Binder substitutions against a Rieske domain-containing protein

The target is a Rieske domain-containing protein from Pseudomonadota, and the sequence used may be a single domain of it. Its binding site consists mostly of loops, with a small contribution from strands.

Target sequence: MWNGEFGEALQMTLVKACTMSDLEDGEIFKAELADHAPLALYMIGDEIFATADICTHGEASLSEDGYIEDGKVICSWHDGAFDIRTGEPCRLPCMDPLQTFPIRIEGDAVFVEI

Starting minibinder, 87 residues: PMSAAERRRRFFEFFERFRENVTEENIEEFRRELEEFVAVALGDIKASGEPDPEFLESVEWVRRSILGYKESLENGGTAEEARKFIQ

Predicted structure:
Amino acid sequence: MWNGEFGEALQMTLVKACTMSDLEDGEIFKAELADHAPLALYMIGDEIFATADICTHGEASLSEDGYIEDGKVICSWHDGAFDIRTGEPCRLPCMDPLQTFPIRIEGDAVFVEI
Amino acid sequence: PMSAAERRRRFFEFFERFRENVTEENIEEFRRELEEFVAVALGDIKASGEPDPEFLESVEWVRRSILGYKESLENGGTAEEARKFIQ
């Protein structure tokens, strides 16, 4: 019975990234995960989003060196930008998308699917 | 008129060609292509009434890159050193 080469969804793992109290509207939280590169978590109003923390252009940390503007994260190293919801680059020199991660909230715990 | 999404896609394609192919001999042609693209894009933005600040910021980034590239070569920089302004 061999079924491994097609039709199978990618395995996703639900990992606790933070609590709701770690997040603040308009701020970027760095989630350190045990077996995964760090993530950037964003609270915009009552919505929470997650992307890779490392900018695809210059390897800056978006949580440490970025800021949120109009639903975008701007990297302060060269002022490139990404759409936080989709990871799509929207301002040069950023041209390669950020990986995004689905969010699940259970009580006050914020989980990401990696 | 181009949508904002198509404008961004085409401008990124232009920038990728520019970054990969620019030389001292052809940089002025790339600068002219940039400004022709921008002129059309500004017309589209005005006609739609939808501001596109991300596009304008990207345009300024490319303009600064072209200036930096040219000045590096004028100051005796190598081609490799000049290309770092376009990264």

The site centres on the target loop from E88 to D96, with target H57, K72, H78 and D79 alongside. The binder meets it mainly through helices 1 and 3. All structures and binding effects here are model predictions, so experiments might show something different. Each variant is made from the parent, meaning the best design so far, and is compared with it.

1. R8K/E16R changes two helix 1 residues: R8, which rests against target C90, and E16, which rests against target M95. The pair is expected to enhance affinity, and the variant becomes the parent. K8 hydrogen-bonds to the target backbone at P89, while R16 keeps the M95 contact and forms a salt bridge with target D96. Binder F15 also reaches target P93. Replacing a negative charge with a positive one near D96 plausibly helps, but neither substitution can be credited alone.

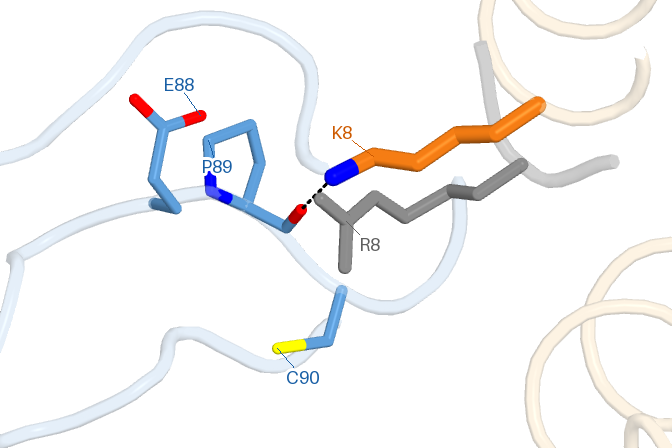
R8K is shown near target E88, P89 and C90, with the old side chain gray, the new one orange and target residues blue. In every panel, a dashed line is a polar contact in that particular model; only those that persist from model to model count as bonds in the text.

2. L67R replaces a helix 3 leucine that has no consistent contact with the target. Predicted affinity is essentially unchanged, and the parent stays. The arginine finds no lasting partner either, probably because the position lies outside the interface.

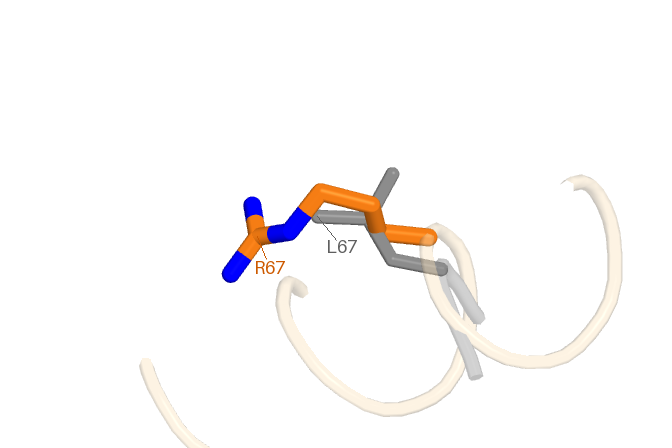
L67R is shown, with no target residue close enough to draw.

3. F12D/S58F alters both interface helices. In helix 1, F12 lies against target P89, L92 and M95; in helix 3, S58 touches target L92 and hydrogen-bonds to its backbone. The variant is far inferior by the score and is dropped. It has no reliably modelled binding arrangement. A carboxylate facing nonpolar side chains and a large ring in a serine's space could each be responsible.

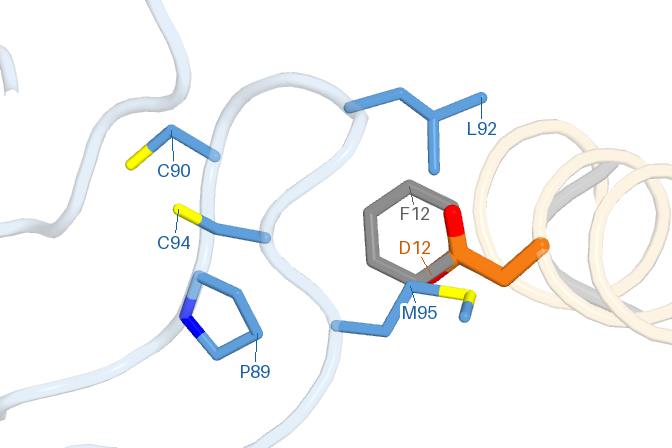
F12D is laid onto the parent's pose, beside target P89, C90, L92, C94 and M95.

4. K8M replaces the helix 1 lysine that hydrogen-bonds to the backbone of target P89. A weaker binder is expected, so lysine stays. Methionine only grazes target C90, and the contacts of binder F15 with target P93 and binder E54 with target C90 disappear. The likely cost is the missing amino group, since methionine has similar reach but cannot donate that hydrogen bond.

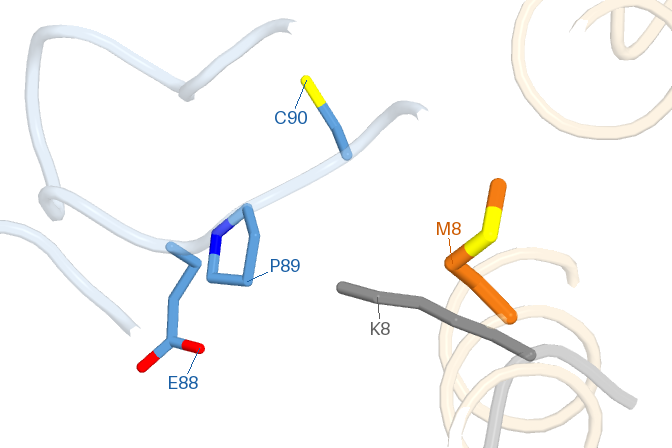
K8M is shown with target E88, P89 and C90.

5. F12S/R16W changes two helix 1 residues that share target M95. F12 also covers target P89 and L92, and R16 pairs with target D96. The combination is expected to reduce affinity greatly and is not kept. The binder cannot be placed with confidence. Serine offers little nonpolar surface and tryptophan cannot form a salt bridge, so either loss may contribute.

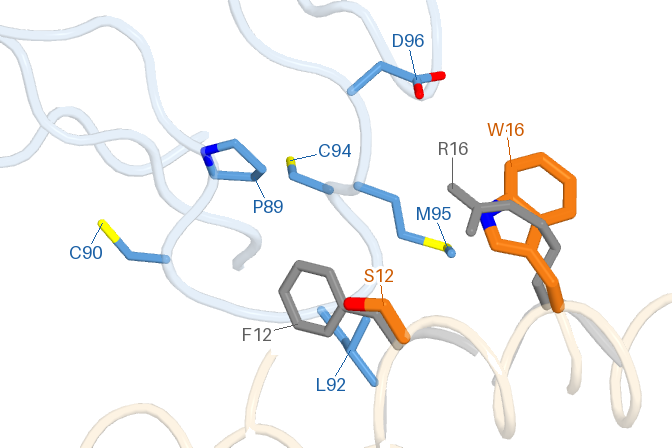
F12S/R16W is shown with target P89, C90, L92, C94, M95 and D96.

6. F11W/F15N replaces two helix 1 phenylalanines that meet target L92, with F15 also touching target P93 and M95. By the score this variant is far inferior, and the parent stands. No trustworthy model of the complex emerges. Extra bulk at position 11 or a small polar amide at position 15 might disrupt the packing around L92, but their effects cannot be separated.

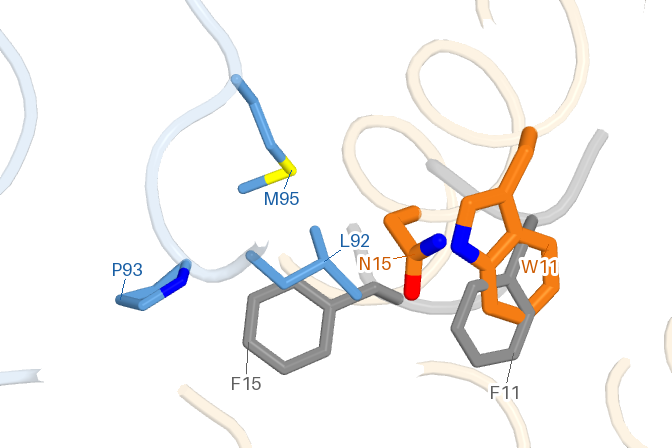
F11W/F15N is shown with target L92, P93 and M95.

7. E57R reverses the charge of a helix 3 residue that lies against target R91. The variant is expected to be a much stronger binder and becomes the parent. R57 still lies against R91, now bringing two positive charges close together. Binder W61 gains contact with target L92 and loses a hydrogen bond to the backbone of target H78. Arginines can stack despite their like charges, but these contacts do not clearly explain so large a gain.

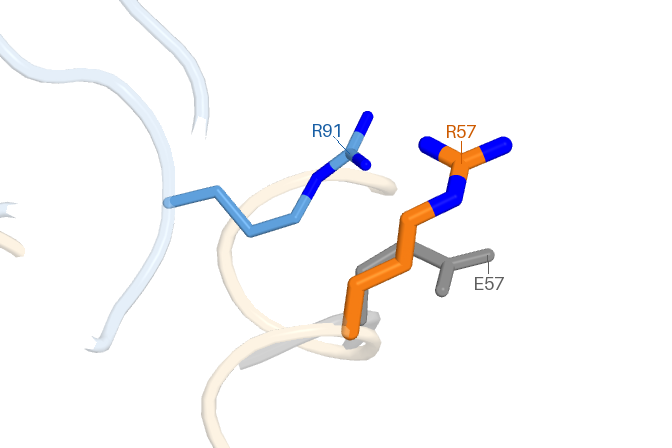
E57R is shown beside target R91.

8. S58F, this time alone, replaces the helix 3 serine that touches target L92 and bonds to its backbone. It is expected to reduce affinity sharply, so serine stays. The ring contacts target C90, R91 and L92, but the hydrogen bond is gone. Binder F11 also loses its packing against target L92, as does binder E54 against target K72 and R91. The ring probably wedges into a tight space at its neighbours' expense.

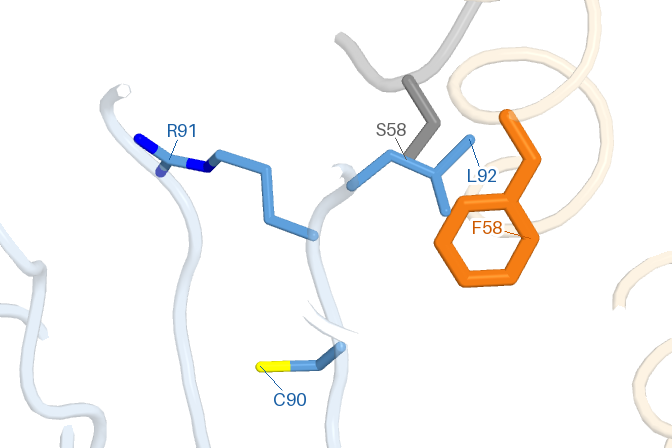
S58F is shown with target C90, R91 and L92.

9. F11L exchanges the helix 1 ring beside target L92 for a smaller, branched side chain. The result is superior by the score and is carried forward as the parent. L11 maintains the L92 contact, and binder F12 now reaches target R91 as well. Leucine may fit this space more easily, letting the adjacent ring settle against the loop.

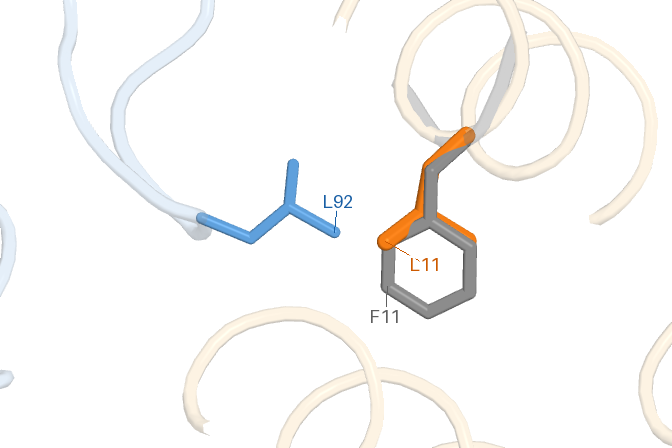
F11L is shown beside target L92.

10. L11Y puts a hydroxyl-bearing ring in place of the leucine touching target L92. This is expected to reduce affinity, and leucine is retained. Tyrosine still meets L92 and binder F15 gains target P93, but binder F12 loses target R91. Together with the previous variant, this suggests that a compact aliphatic side chain suits position 11 better than an aromatic one.

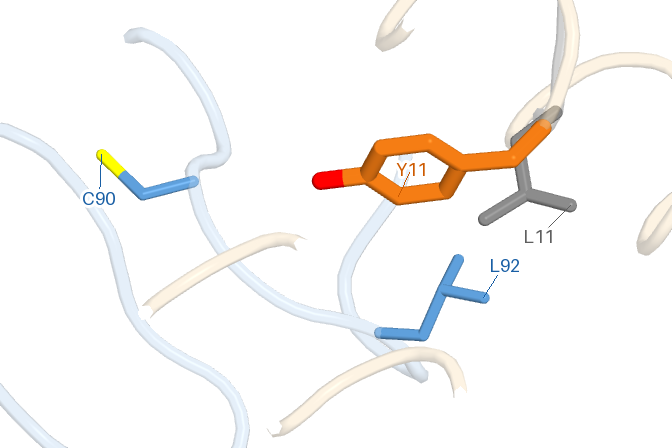
L11Y is shown with target C90 and L92.

11. F15Y adds a hydroxyl to the helix 1 ring that contacts target L92 and M95. The variant is comparable by the score, so the parent keeps phenylalanine. Tyrosine touches the same residues, which suggests that the ring does the packing and the hydroxyl is merely tolerated.

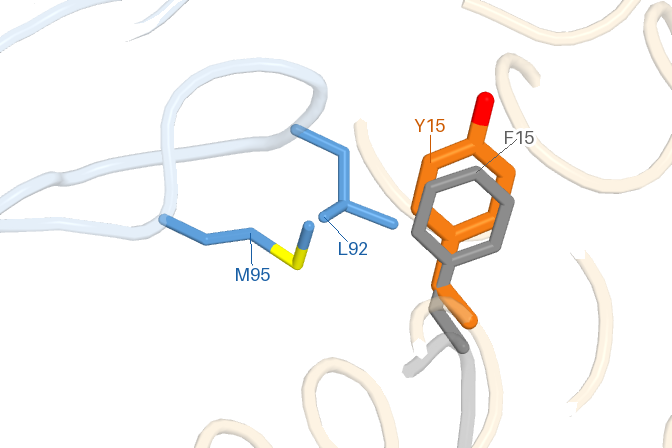
F15Y is shown with target L92 and M95.

12. F12Y/S58D changes the helix 1 ring spanning target P89, R91, L92 and M95, along with the helix 3 serine bonded to the L92 backbone. The variant is expected to be a weaker binder and is set aside. Y12 trades packing against R91 for a hydrogen bond to its backbone, while D58 preserves the serine's contacts. Binder E54, however, loses its salt bridge with target K72 and its packing against target C90 and R91. The new carboxylate may repel E54, one helical turn away, though the tyrosine could also contribute.

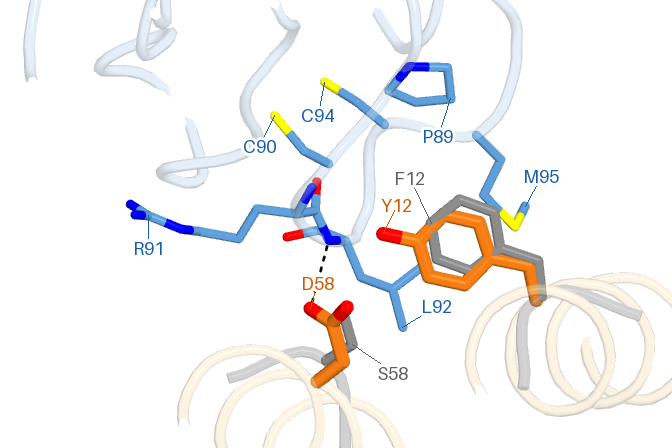
F12Y/S58D is shown with target P89, C90, R91, L92, C94 and M95.

13. S58Y substitutes tyrosine for the serine that sits against target L92 and bonds to its backbone. A much weaker binder is expected, and the parent is unchanged. The predicted placement is too uncertain to assign contacts. Tyrosine has a hydroxyl too, but carries it at the end of a ring that is probably too large here, as with phenylalanine.

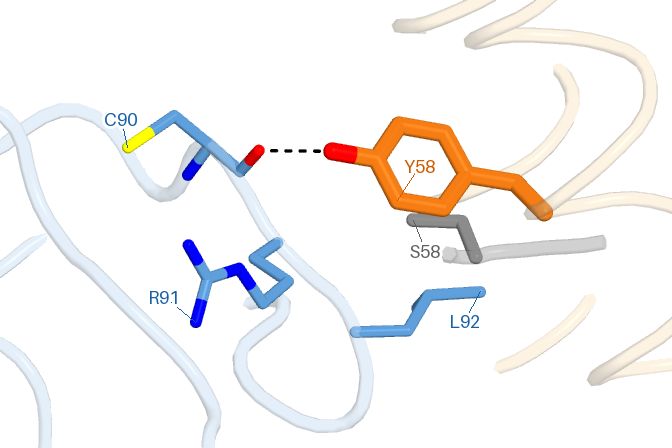
S58Y is shown with target C90, R91 and L92.

14. W61D replaces the helix 3 tryptophan lying across target H78, L92 and P93. It is far inferior by the score and is not adopted. Aspartate makes only glancing contact with target R91 and L92, and binder E54 no longer packs against target C90 or R91. A short, charged side chain presumably cannot cover this largely nonpolar patch as the broad indole ring does.

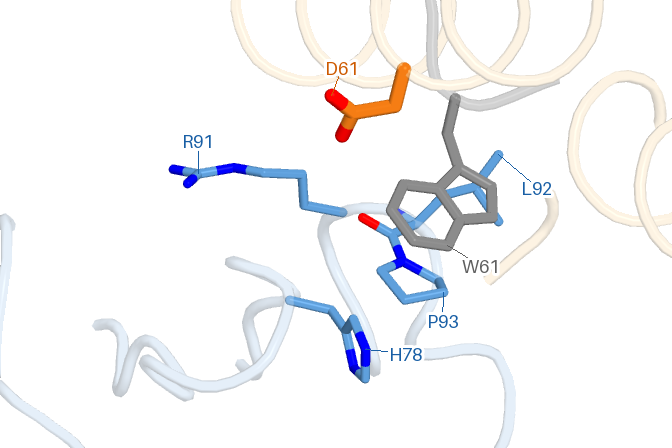
W61D is shown with target H78, R91, L92 and P93.

15. F12H changes the helix 1 ring that touches target P89, R91, L92 and M95. The substitution is expected to reduce affinity, so phenylalanine remains. Histidine holds on to P89, L92 and M95 but loses R91. Its smaller, more polar ring is probably a poorer match for this hydrophobic surface.

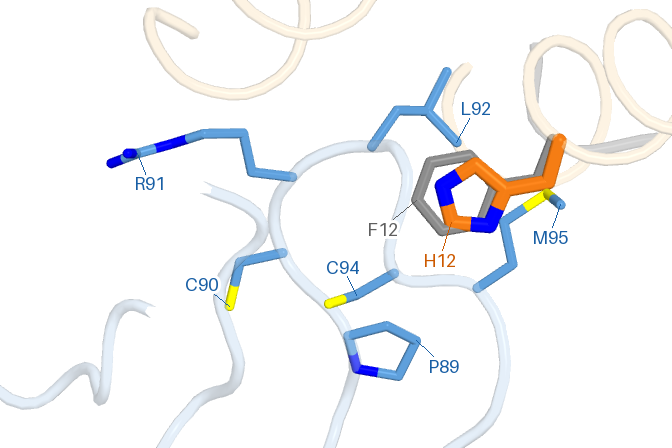
F12H is shown with target P89, C90, R91, L92, C94 and M95.

16. W61G puts glycine where tryptophan meets target H78, L92 and P93. This variant is expected to be a far weaker binder and is discarded. Glycine scarcely reaches those residues. Binder K8 loses its hydrogen bond to target P89, and binder R16 and E54 lose their salbridges to target D96 and K72, although binder R19 picks up target M95 and D96, and binder F15 picks up target P93. Since both aspartate and glycine fare badly, the missing indole is the likely common cause; glycine may also loosen the helix.

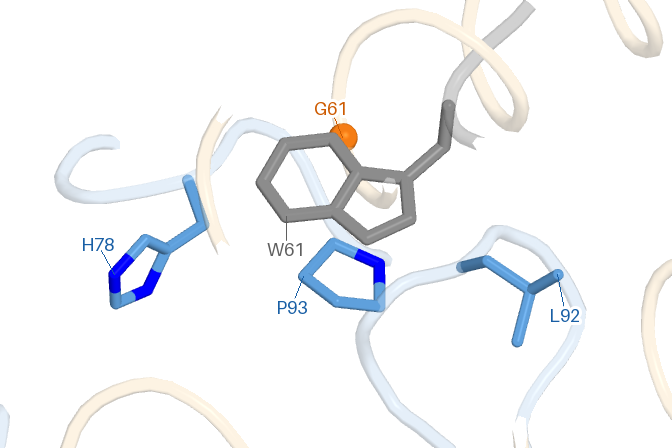
W61G is shown with target H78, L92 and P93.

17. K8L replaces the helix 1 lysine, which in this parent forms a salt bridge with target E88 as well as bonding to the P89 backbone. The variant is inferior by the score, and lysine is kept. Leucine rests against target C90 and makes neither polar interaction, while binder E54 loses its own C90 contact. As with methionine, a nonpolar side chain seems unable to stand in for the charged amino group.

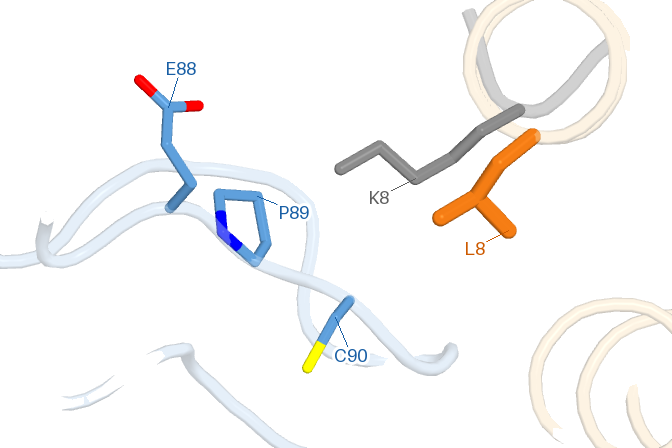
K8L is shown with target E88, P89 and C90.

18. R16K/S58A changes one residue in each interface helix. R16 touches target M95, bonds to its backbone and pairs with target D96; S58 touches target L92 and bonds to its backbone. Together the substitutions are expected to reduce affinity greatly, and neither is kept. No dependable bound structure is predicted. Alanine lacks serine's hydroxyl, and lysine keeps the charge but offers less reach and fewer hydrogen-bond donors. Either or both could matter.

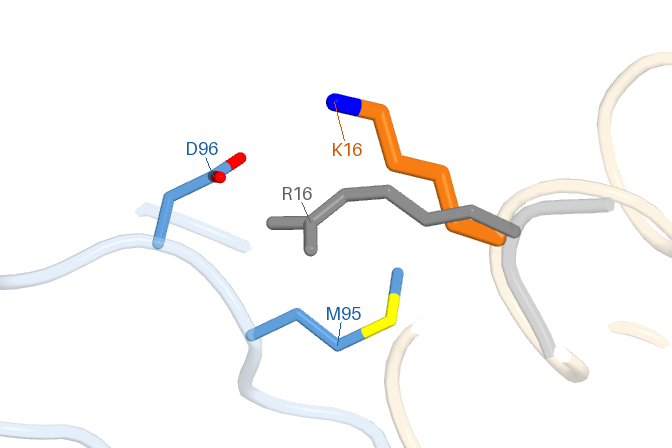
R16K is shown with target M95 and D96.

19. F18L changes a helix 1 residue that makes no persistent contact with the target. Affinity is expected to stay about the same, and the parent is retained. Leucine also has no steady target partner, so this position probably contributes little to the interface.

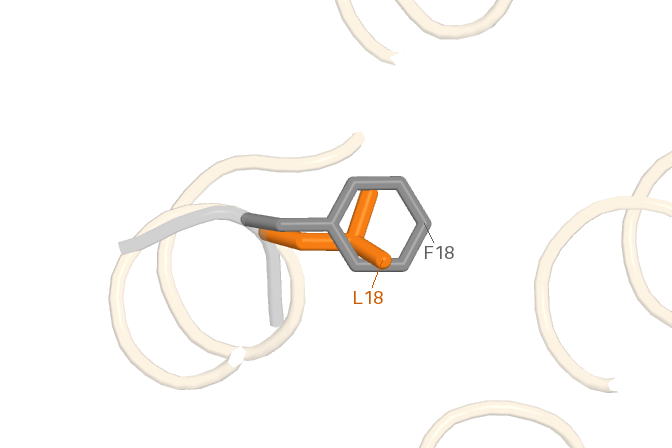
F18L is shown, with no target residue near enough to include.

The best design overall is variant 9, which carries R8K/F11L/E16R/E57R. It is expected to be a much stronger binder than the starting design, and its interface is predicted with confidence.

Final sequence: PMSAAERKRRLFEFFRRFRENVTEENIEEFRRELEEFVAVALGDIKASGEPDPEFLRSVEWVRRSILGYKESLENGGTAEEARKFIQ

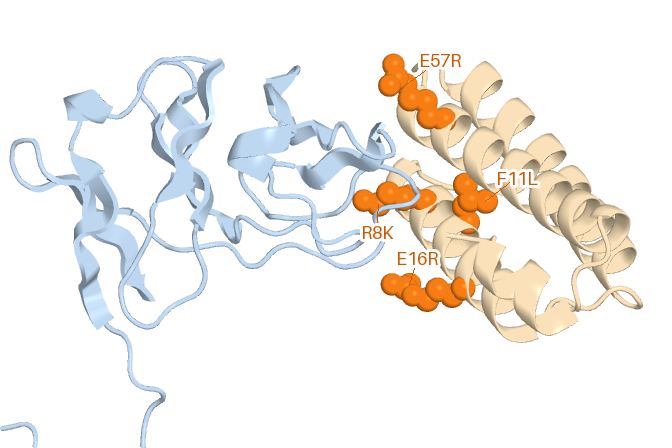
The whole final complex is shown with the target pale blue, the binder pale orange and the side chains that differ from the start as orange spheres.

The predictions favor a hydrophobic cluster around target L92, extending to P89, P93 and M95. On the binder, that means compact leucine at position 11, phenylalanine at 12, phenylalanine or tyrosine at 15, and above all tryptophan at 61. Position 58 does best with serine, which is small and bonds to the target's L92 backbone.

Around this cluster, the predictions favor charged side chains. Binder K8 engages target E88 and the P89 backbone, and binder R16 pairs with target D96, though position 16 is never varied alone. Arginine is strongly preferred to glutamate at binder position 57, and its salt bridge with target D79 in the final model may be part of the reason. Binder E54 pairs with target K72 and R91, and binder Q87 hydrogen-bonds to target H57 and H78, but neither is tested by substitution.

The predictions argue against bulky rings at binder position 58, small replacements at 61, nonpolar side chains at 8, aromatic ones at 11 and more polar ones at 12. The substitutions away from the interface, at 18 and 67, offer no predicted gain.